The target is a pentapeptide repeat-containing protein from Bacillota.

Target sequence: MIRIESHIEPTILDISSLVGAKLDNLYLHRAILIGQNLQNASLIKTDLRGAELDSANLSNTDLSESSLIVAFIENANLSNARLVNARLIGACLNNANLEYADLTGADIGGTNFKGAKLFGAKLLCHRINEAIFEGTYFDEYTKWPQEFDPISKGAILVDKKQINK

Starting binder: MIKLDELEAKFKERYEEFQEEFEEDISEEMFDAMFDFFMQKVRRKAGSDEVDEEMEEKFEKLFEKLFEIIEENLKNPSKIFQKMNNLF

The predicted pose of the binder on its target:
Amino acid sequence: MIRIESHIEPTILDISSLVGAKLDNLYLHRAILIGQNLQNASLIKTDLRGAELDSANLSNTDLSESSLIVAFIENANLSNARLVNARLIGACLNNANLEYADLTGADIGGTNFKGAKLFGAKLLCHRINEAIFEGTYFDEYTKWPQEFDPISKGAILVDKKQINK
Amino acid sequence: MIKLDELEAKFKERYEEFQEEFEEDISEEMFDAMFDFFMQKVRRKAGSDEVDEEMEEKFEKLFEKLFEIIEENLKNPSKIFQKMNNLF
């Protein structure tokens, strides 16, 4: 049994680990998941609005069609995560690792990427001009929408091998 | 000392009155998101589930600033969240 605390209501799951868990279609509004290991979990269509995911390991997760509106995801590991059609409006992704993450179709209006690492990520998403990219890192493999200039928005083009240290 | 859950409830009541004034400018979903964002920042700044009168007064002043930020930036969500983040 795992108990996920929340500022709204706790969620109790008949599982032994969050790693690789099937957590689709759950109500995790304002859930407290700081530092938790959710790697490889499926969170498709899960309501994570306002959730505290700071420092969580979300690597290789499927967050497709999830709601992460104003979620706190600072310093989290989202490497290789699928965020296809996710709602990230106002989310805090400061210093998050988004290496090879797929944000195709996501709504990133108001999303804060300051300090985040976008190496190899797919940013073919909605409302990209409303997101904050000042101080965000990307490389030559990052996919941007046509006619979007990340450098003009304050993002920093880097050689990924220099950042791996 | 006041519990932050109680303070949140007091802020929410006032926020809903404010929201009615601008319901044609900002969706209910976005208004809810802005309040959730604000209260999460308050909780992180407080560092506990209770605050004294001095801290409560400071958060009330910040809450009034939230209304100003929203009114001034009705059409630009990124600017609202940026200004809210800088408020703390």
């Amino acid at each position: 049994m795992i108990r996920i605390e929340s500022h709204i209501e706790p969620t109790i799951l008949d599982i032994s680990s969050l790693v690789g868990a099937k957590l689709d279609n759950l109500y995790l509004h304002r859930a407290i998941l700081i530092g938790q290991n959710l790697q490889n979990a499926s969170l498709i269509k899960t309501d994570l609005r306002g959730a505290e995911l700071d420092s969580a390991n979300l690597s290789n997760t499927d967050l497709s069609e999830s709601s992460l509106i104003v979620a706190f995801i600072e310093n989290a590991n989202l490497s290789n995560a699928r965020l296809v059609n996710a709602r990230l409006i106002g989310a805090c992704l400061n210093n998050a690792n988004l290496e090879y993450a797929d944000l195709t179709g996501a709504d990133i209006g108001g999303t804060n990427f300051k300090g985040a690492k976008l190496f190899g990520a797919k940013l073919l998403c909605h409302r990209i001009n409303e997101a904050i990219f000042e101080g965000t890192y990307f490389d030559e493999y990052t996919k941007w929408p046509q006619e979007f200039d990340p450098i003009s928005k304050g993002a920093i083009l880097v050689d990924k091998k220099q950042i791996n240290k | 000392m006041i519990k932050l859950d109680e303070l949140e409830a007091k802020f929410k009541e006032r926020y809903e009155e404010f929201q009615e004034e601008f319901e044609e400018d900002i969706s209910e979903e976005m208004f809810d998101a802005m309040f959730d964002f604000f209260m999460q920042k308050v909780r992180r700044k407080a560092g506990s589930d209770e605050v004294d009168e001095e801290m409560e007064e400071k958060f009330e002043k910040l809450f009034e600033k939230l209304f100003e930020i929203i009114e001034e930036n009705l059409k630009n969500p990124s600017k609202i969240f940026q200004k809210m983040n800088n408020l703390f």

Every structure and outcome here is a computed view of the interface, not a laboratory result.

Round 1 tries E29→Q + A33→S, both in the binder's helix 2: a far worse binder, by prediction. E29 forms a salt bridge with target R87 and touches I69, while A33 rests against target V70. The variant cannot be placed reliably, so its contacts are unknown. Removing the charge or putting a hydroxyl beside a valine could each be costly.

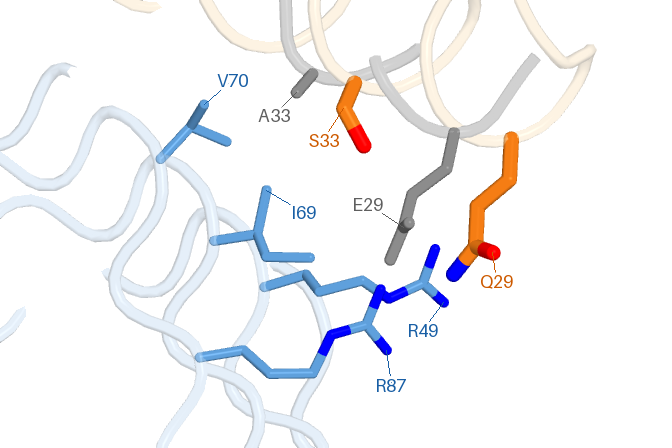
E29→Q + A33→S near target R49, I69, V70 and R87, with old side chains gray, new ones orange and target residues blue. Only one of the repeated predictions is pictured each time, with dashes for its possible hydrogen bonds; the text goes by what most predictions agree on, which may be fewer bonds.

When R44→H + F81→I is modeled in round 2, the complex is destabilized. R44, in helix 2, pairs with target D54, and F81, in helix 4, covers target V70 and G90. No dependable pose emerges. Histidine is shorter than arginine and mostly neutral, and isoleucine lacks a flat ring, so either swap may be responsible.

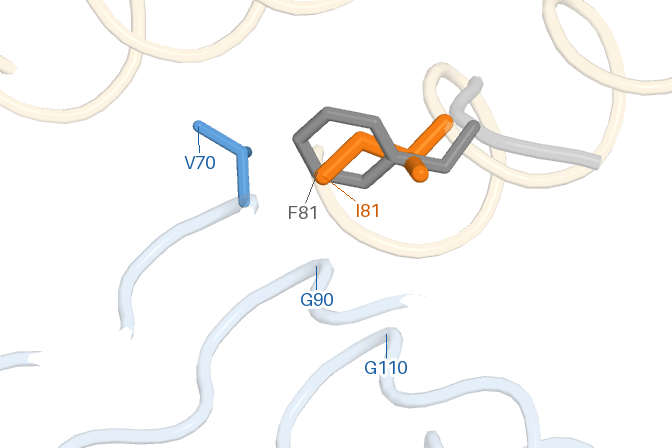
F81→I near target V70, G90 and G110, with the variant laid onto the earlier design's pose.

In round 3, the Q82→I + N85→Q variant looks, in the model, like a far better binder than the starting design. Both positions lie in helix 4. Q82 touches target I132, whereas the nonpolar isoleucine also meets G110. N85 only grazes target N112, but the longer glutamine hydrogen-bonds to it and reaches C92. Binder M30 gains contact with target I69, and binder S78 bonds to the target's G110 backbone. The pair probably improves the fit and is carried forward.

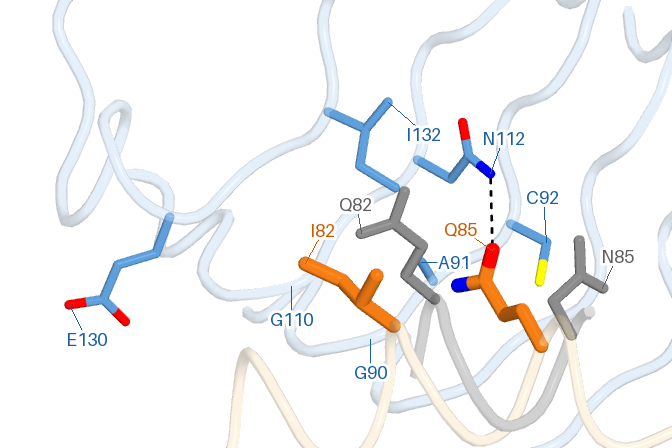
Q82→I + N85→Q among target G90, C92, G110, N112 and I132.

As a result of M30→I + Q85→R in round 4, much predicted affinity is lost. In helix 2, M30 spans target I69 and I89, but the shorter isoleucine reaches only I89. Arginine at 85 bonds to the target backbone at G90 and G110, giving up the N112 hydrogen bond and the C92 contact. New hydrogen bonds apparently need not repay what is surrendered.

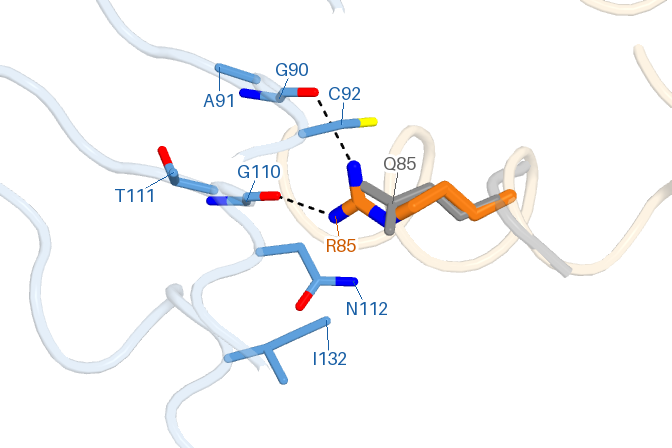
Q85→R near target G90, C92, G110 and N112.

Round 5 brings R43→N + S78→T, which seems to hurt predicted binding. R43, in helix 2, leans on target H7 but sits near the like charge of R30; asparagine hardly reaches either. In helix 4, S78 hydrogen-bonds to target R127, E130 and the G110 backbone, and threonine keeps only the E130 bond. Its extra methyl may disturb a close polar fit.

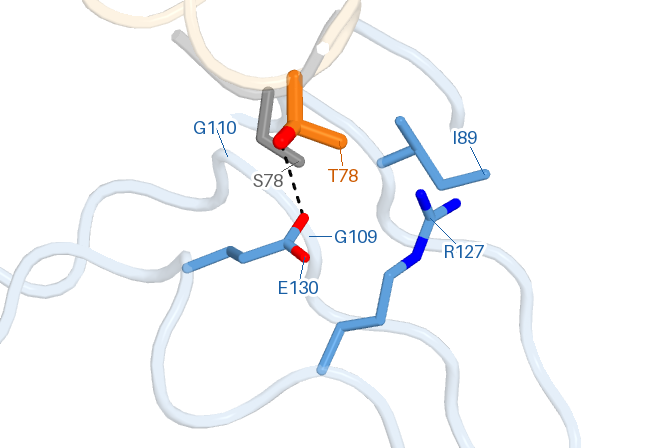
S78→T near target G109, G110, R127 and E130.

In round 6, D36→H + R44→N yields a binder predicted to grip far less firmly than the best design so far. D36, in helix 2, hydrogen-bonds to target H29 and lies against R30. R44 here bridges to target E52 and D54 and touches F72. The variant's placement is uncertain, but both swaps remove a charge that complements the nearby surface.

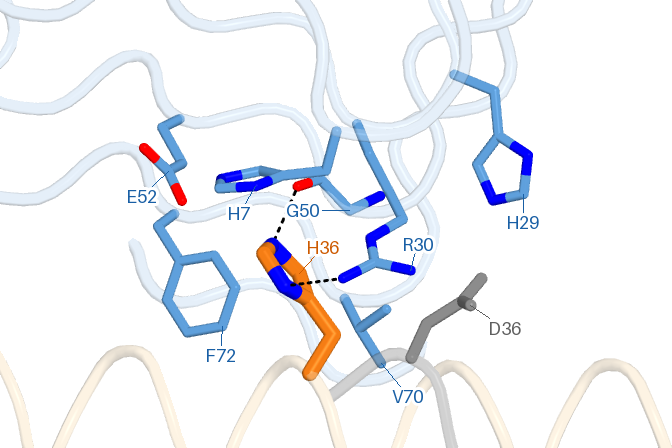
D36→H near target H29, R30, E52 and V70.

Round 7 tries E29→Q + R44→W: a far worse predicted binder. Neutral glutamine cannot replace the salt bridge to target R87, nor can tryptophan replace those to E52 and D54. With no trustworthy pose to inspect, lost charge pairing is a likely explanation, though tryptophan's bulk could also matter.

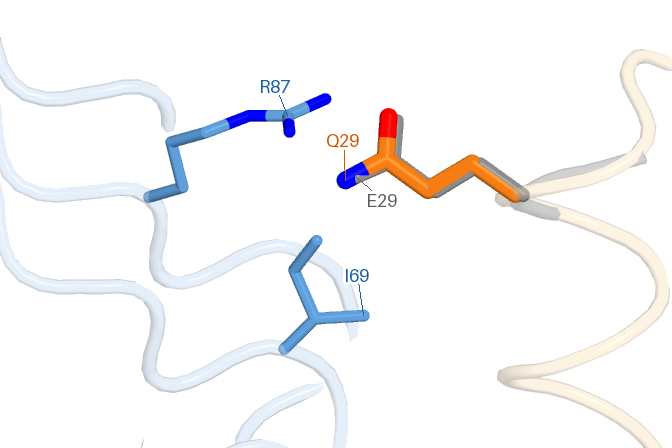
E29→Q near target I69 and R87, with the variant laid onto the earlier design's pose.

When F37→A + R43→Q + I82→T is modeled in round 8, the complex is strongly destabilized. F37, in helix 2, covers target V70, F72 and C92, while alanine reaches only V70. Threonine at 82 keeps target I132 but loses G110, and binder E29 and M30 slip off target I69. Glutamine at 43 does hydrogen-bond to target H7 and R30, but the lost nonpolar contact probably outweighs this.

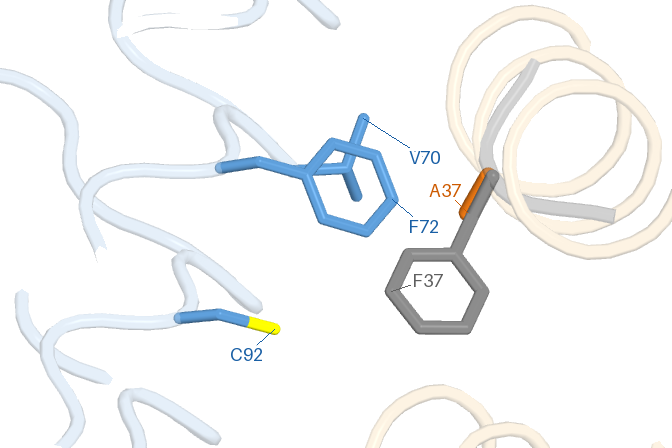
F37→A near target V70, F72 and C92.

In round 9, the F37→I + Q40→L + S78→I variant looks like a far worse binder in the prediction. Isoleucine at 37 retains only target V70. At 40, also in helix 2, leucine still touches target E52 and F72 but lacks glutamine's bond to the G50 backbone. Isoleucine at 78 stays against the target but cannot make serine's hydrogen bonds. Any of these losses could contribute.

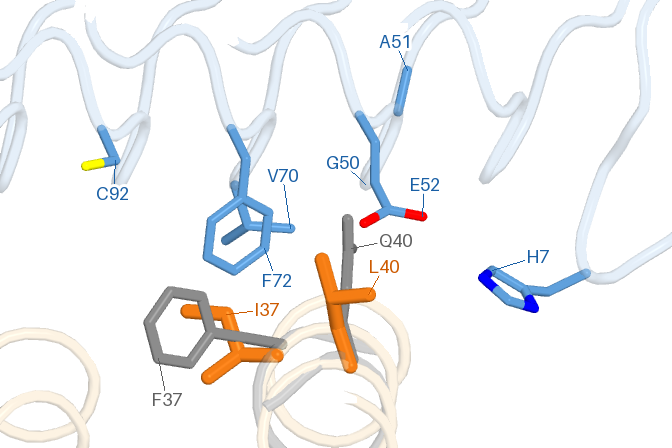
F37→I + Q40→L near target G50, E52, V70, F72 and C92.

With E8→Q + I82→M in round 10, predicted affinity falls sharply. E8, in helix 1, forms a salt bridge with target R30, which glutamine merely brushes. Methionine at 82 holds target I132 but misses G110, and contacts with target I69 fade too. The charge, isoleucine's branched shape, or both may matter.

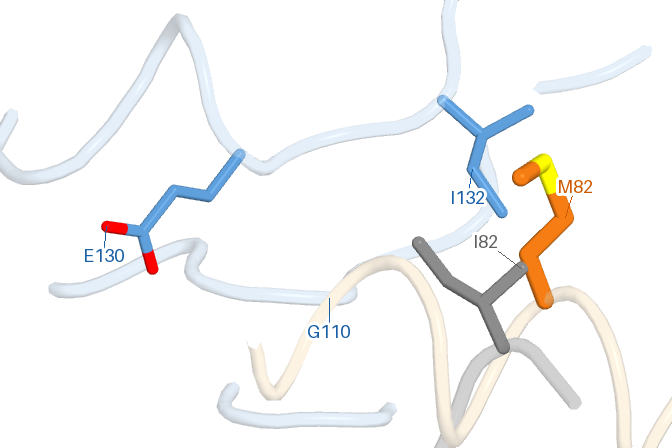
I82→M near target G110, E130 and I132.

Round 11 brings E29→Y + F81→Y, which seems to hurt modeled binding badly. Tyrosine at 29 touches target R49 and I69 and hydrogen-bonds to S67, but the R87 salt bridge is gone. Tyrosine at 81 meets target V70, I89 and G90 just as phenylalanine does, although binder S78 loses its bond to target G110. The missing charge is a plausible cause, but the added hydroxyl at 81 is not ruled out.

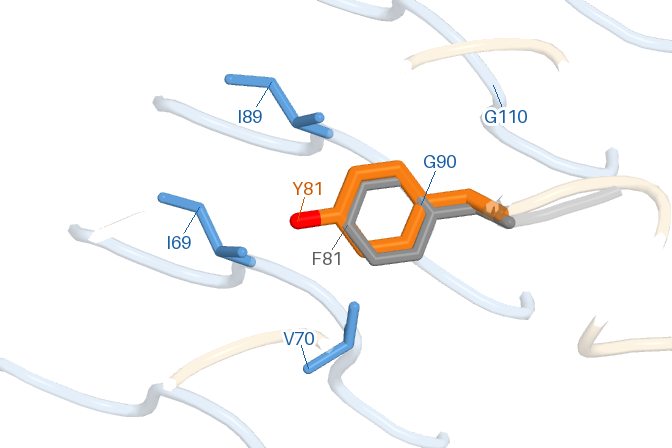
F81→Y near target V70, I89 and G90.

In round 12, E29→K + M30→L yields a binder expected to hold the target far less firmly. Lysine touches target R49 and puts a positive charge near R87, presumably turning attraction into repulsion. Leucine at 30 loses target I69 and scarcely meets I89, again suggesting that methionine's reach is useful.

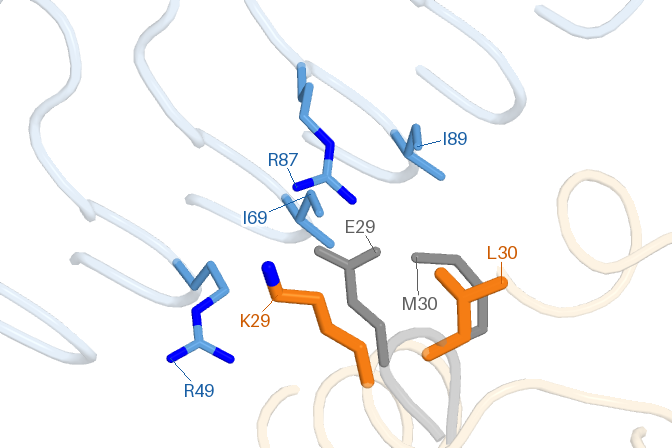
E29→K + M30→L near target R49, I69, R87 and I89.

Round 13 tries F37→L + Q40→M: a better predicted binder. Leucine gives up target C92 but keeps both V70 and F72, unlike alanine or isoleucine at this position. Methionine forgoes the bond to target G50, yet extends from E52 and F72 to H7 and R30. That wider coverage may outweigh the losses, which include contacts with target I69. Both swaps join the best design so far.

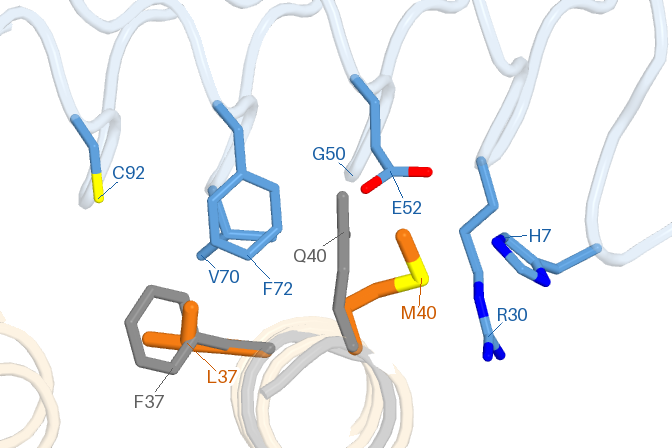
F37→L + Q40→M among target H7, R30, E52, V70, F72 and C92.

When M39→I + R43→Y + P77→D is modeled in round 14, the complex is stabilized. Position 39, in helix 2, only skims target R30 with either side chain. Tyrosine at 43 keeps the target H7 contact without placing a positive charge near R30. In helix 4, P77 has no steady contact, whereas aspartate forms a salt bridge with target R127, despite the nearby negative E130. Better charge matching is a reasonable inference, and the three swaps are kept together.

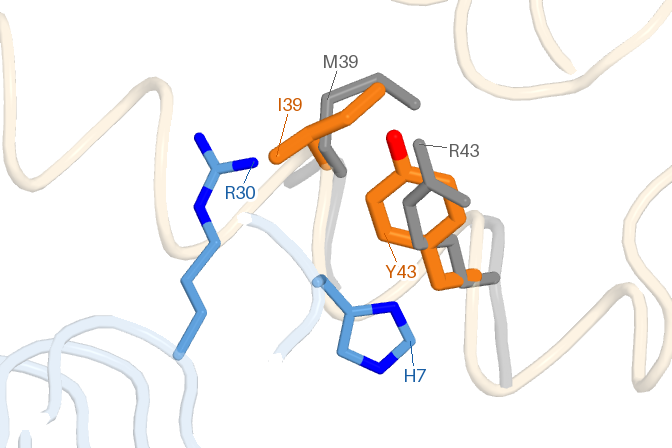
M39→I + R43→Y near target H7 and R30.

In round 15, the K41→M + K65→E variant looks, by prediction, about as good a binder as the best design so far. At 41, in helix 2, methionine lies against target F72 much as lysine does. Position 65, in helix 3, makes no lasting contact either way. Neither charge appears to have an important partner, and the swaps are not kept.

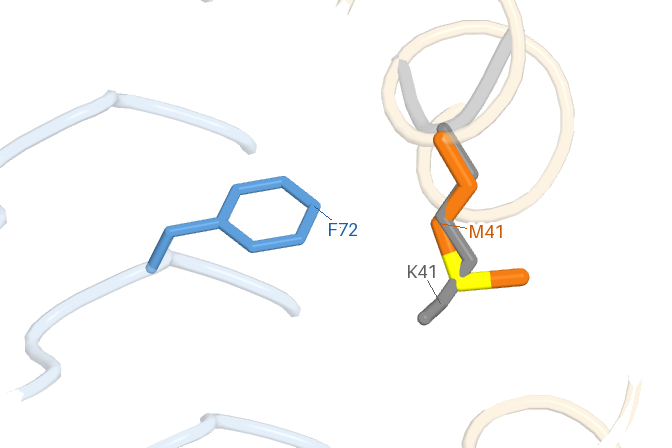
K41→M beside target F72.

As a result of R44→K + F81→M + I82→V in round 16, predicted affinity is lost. Lysine preserves the salt bridges to target E52 and D54, and valine still touches target G110 and I132. Methionine at 81, however, loses target I89, and binder S78 loses its bonds to target G110 and R127. This points toward a poorer fit of helix 4, without singling out one swap.

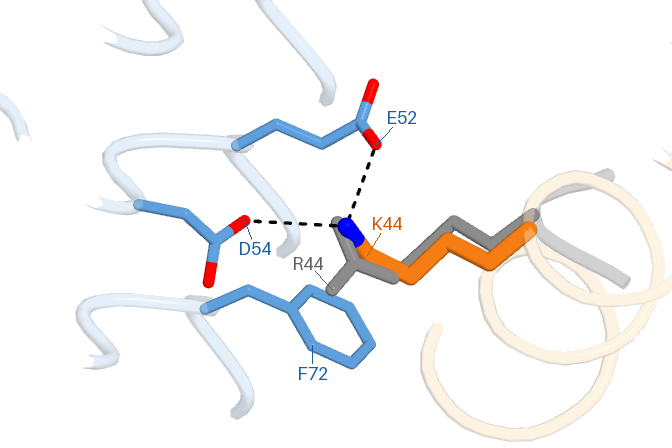
R44→K near target E52, D54 and F72.

Round 17 brings D36→V + M40→A, which seems to hurt predicted binding. Valine touches target H29, R30 and V70, but cannot make aspartate's hydrogen bond to H29 or the salt bridge it now has with R30. Alanine at 40 keeps only target F72, losing H7, R30 and E52. Small nonpolar gains elsewhere apparently do not compensate.

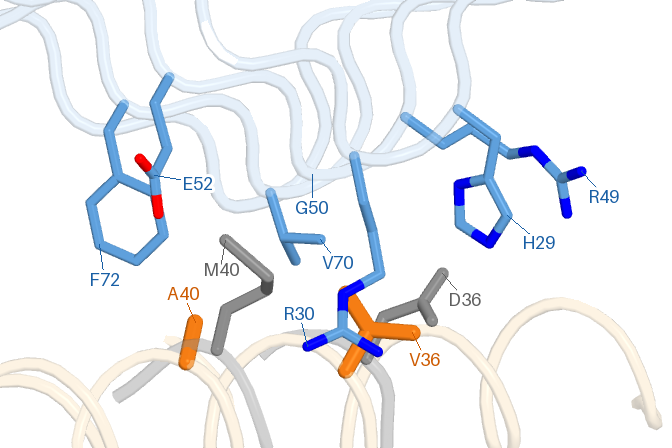
D36→V + M40→A near target H29, R30, E52, V70 and F72.

The best design overall comes from round 14 and carries F37→L + M39→I + Q40→M + R43→Y + P77→D + Q82→I + N85→Q. It is predicted to bind far better than the start, with a confidently modeled interface.

Final binder: MIKLDELEAKFKERYEEFQEEFEEDISEEMFDAMFDLFIMKVYRKAGSDEVDEEMEEKFEKLFEKLFEIIEENLKNDSKIFIKMQNLF

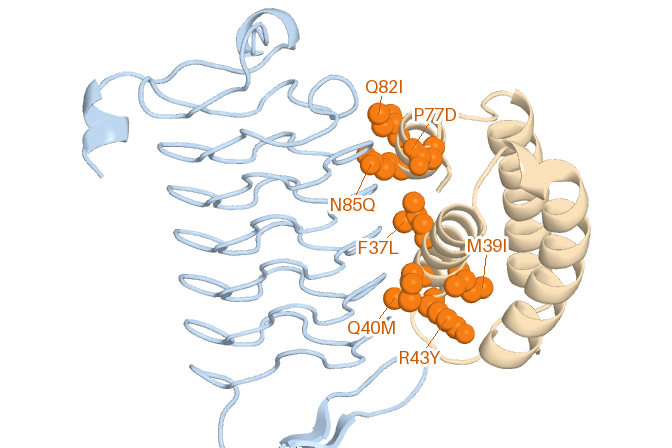
The whole final complex, with the target pale blue, the binder pale orange and side chains that differ from the start shown as orange spheres.

The predictions favor a binder that meets this target's loops mainly through helices 2 and 4, although no swap was tested alone, so each preference is an inference. They favor acids at binder 8 and 36 for target R30, at 29 for R87 and at 77 for R127, with arginine at 44 for E52 and D54.

Among these charges, the favored nonpolar side chains are M30 against target I89, L37 against V70 and F72, a long M40 stretching from H7 to F72, F81 over V70, I89 and G90, and I82 against G110 and I132. A neutral ring at binder 43 suits target H7. A small S78 supplies hydrogen bonds to target G110, R127 and E130, and Q85 has the length to bond to N112.

The predictions argue against removing or reversing the paired charges, enlarging S78, and putting side chains at 37 or 40 that cover less of the target than leucine and methionine do. Even conservative replacements at 30, 81 and 82 call for caution, while binder 41 and 65 appear more tolerant.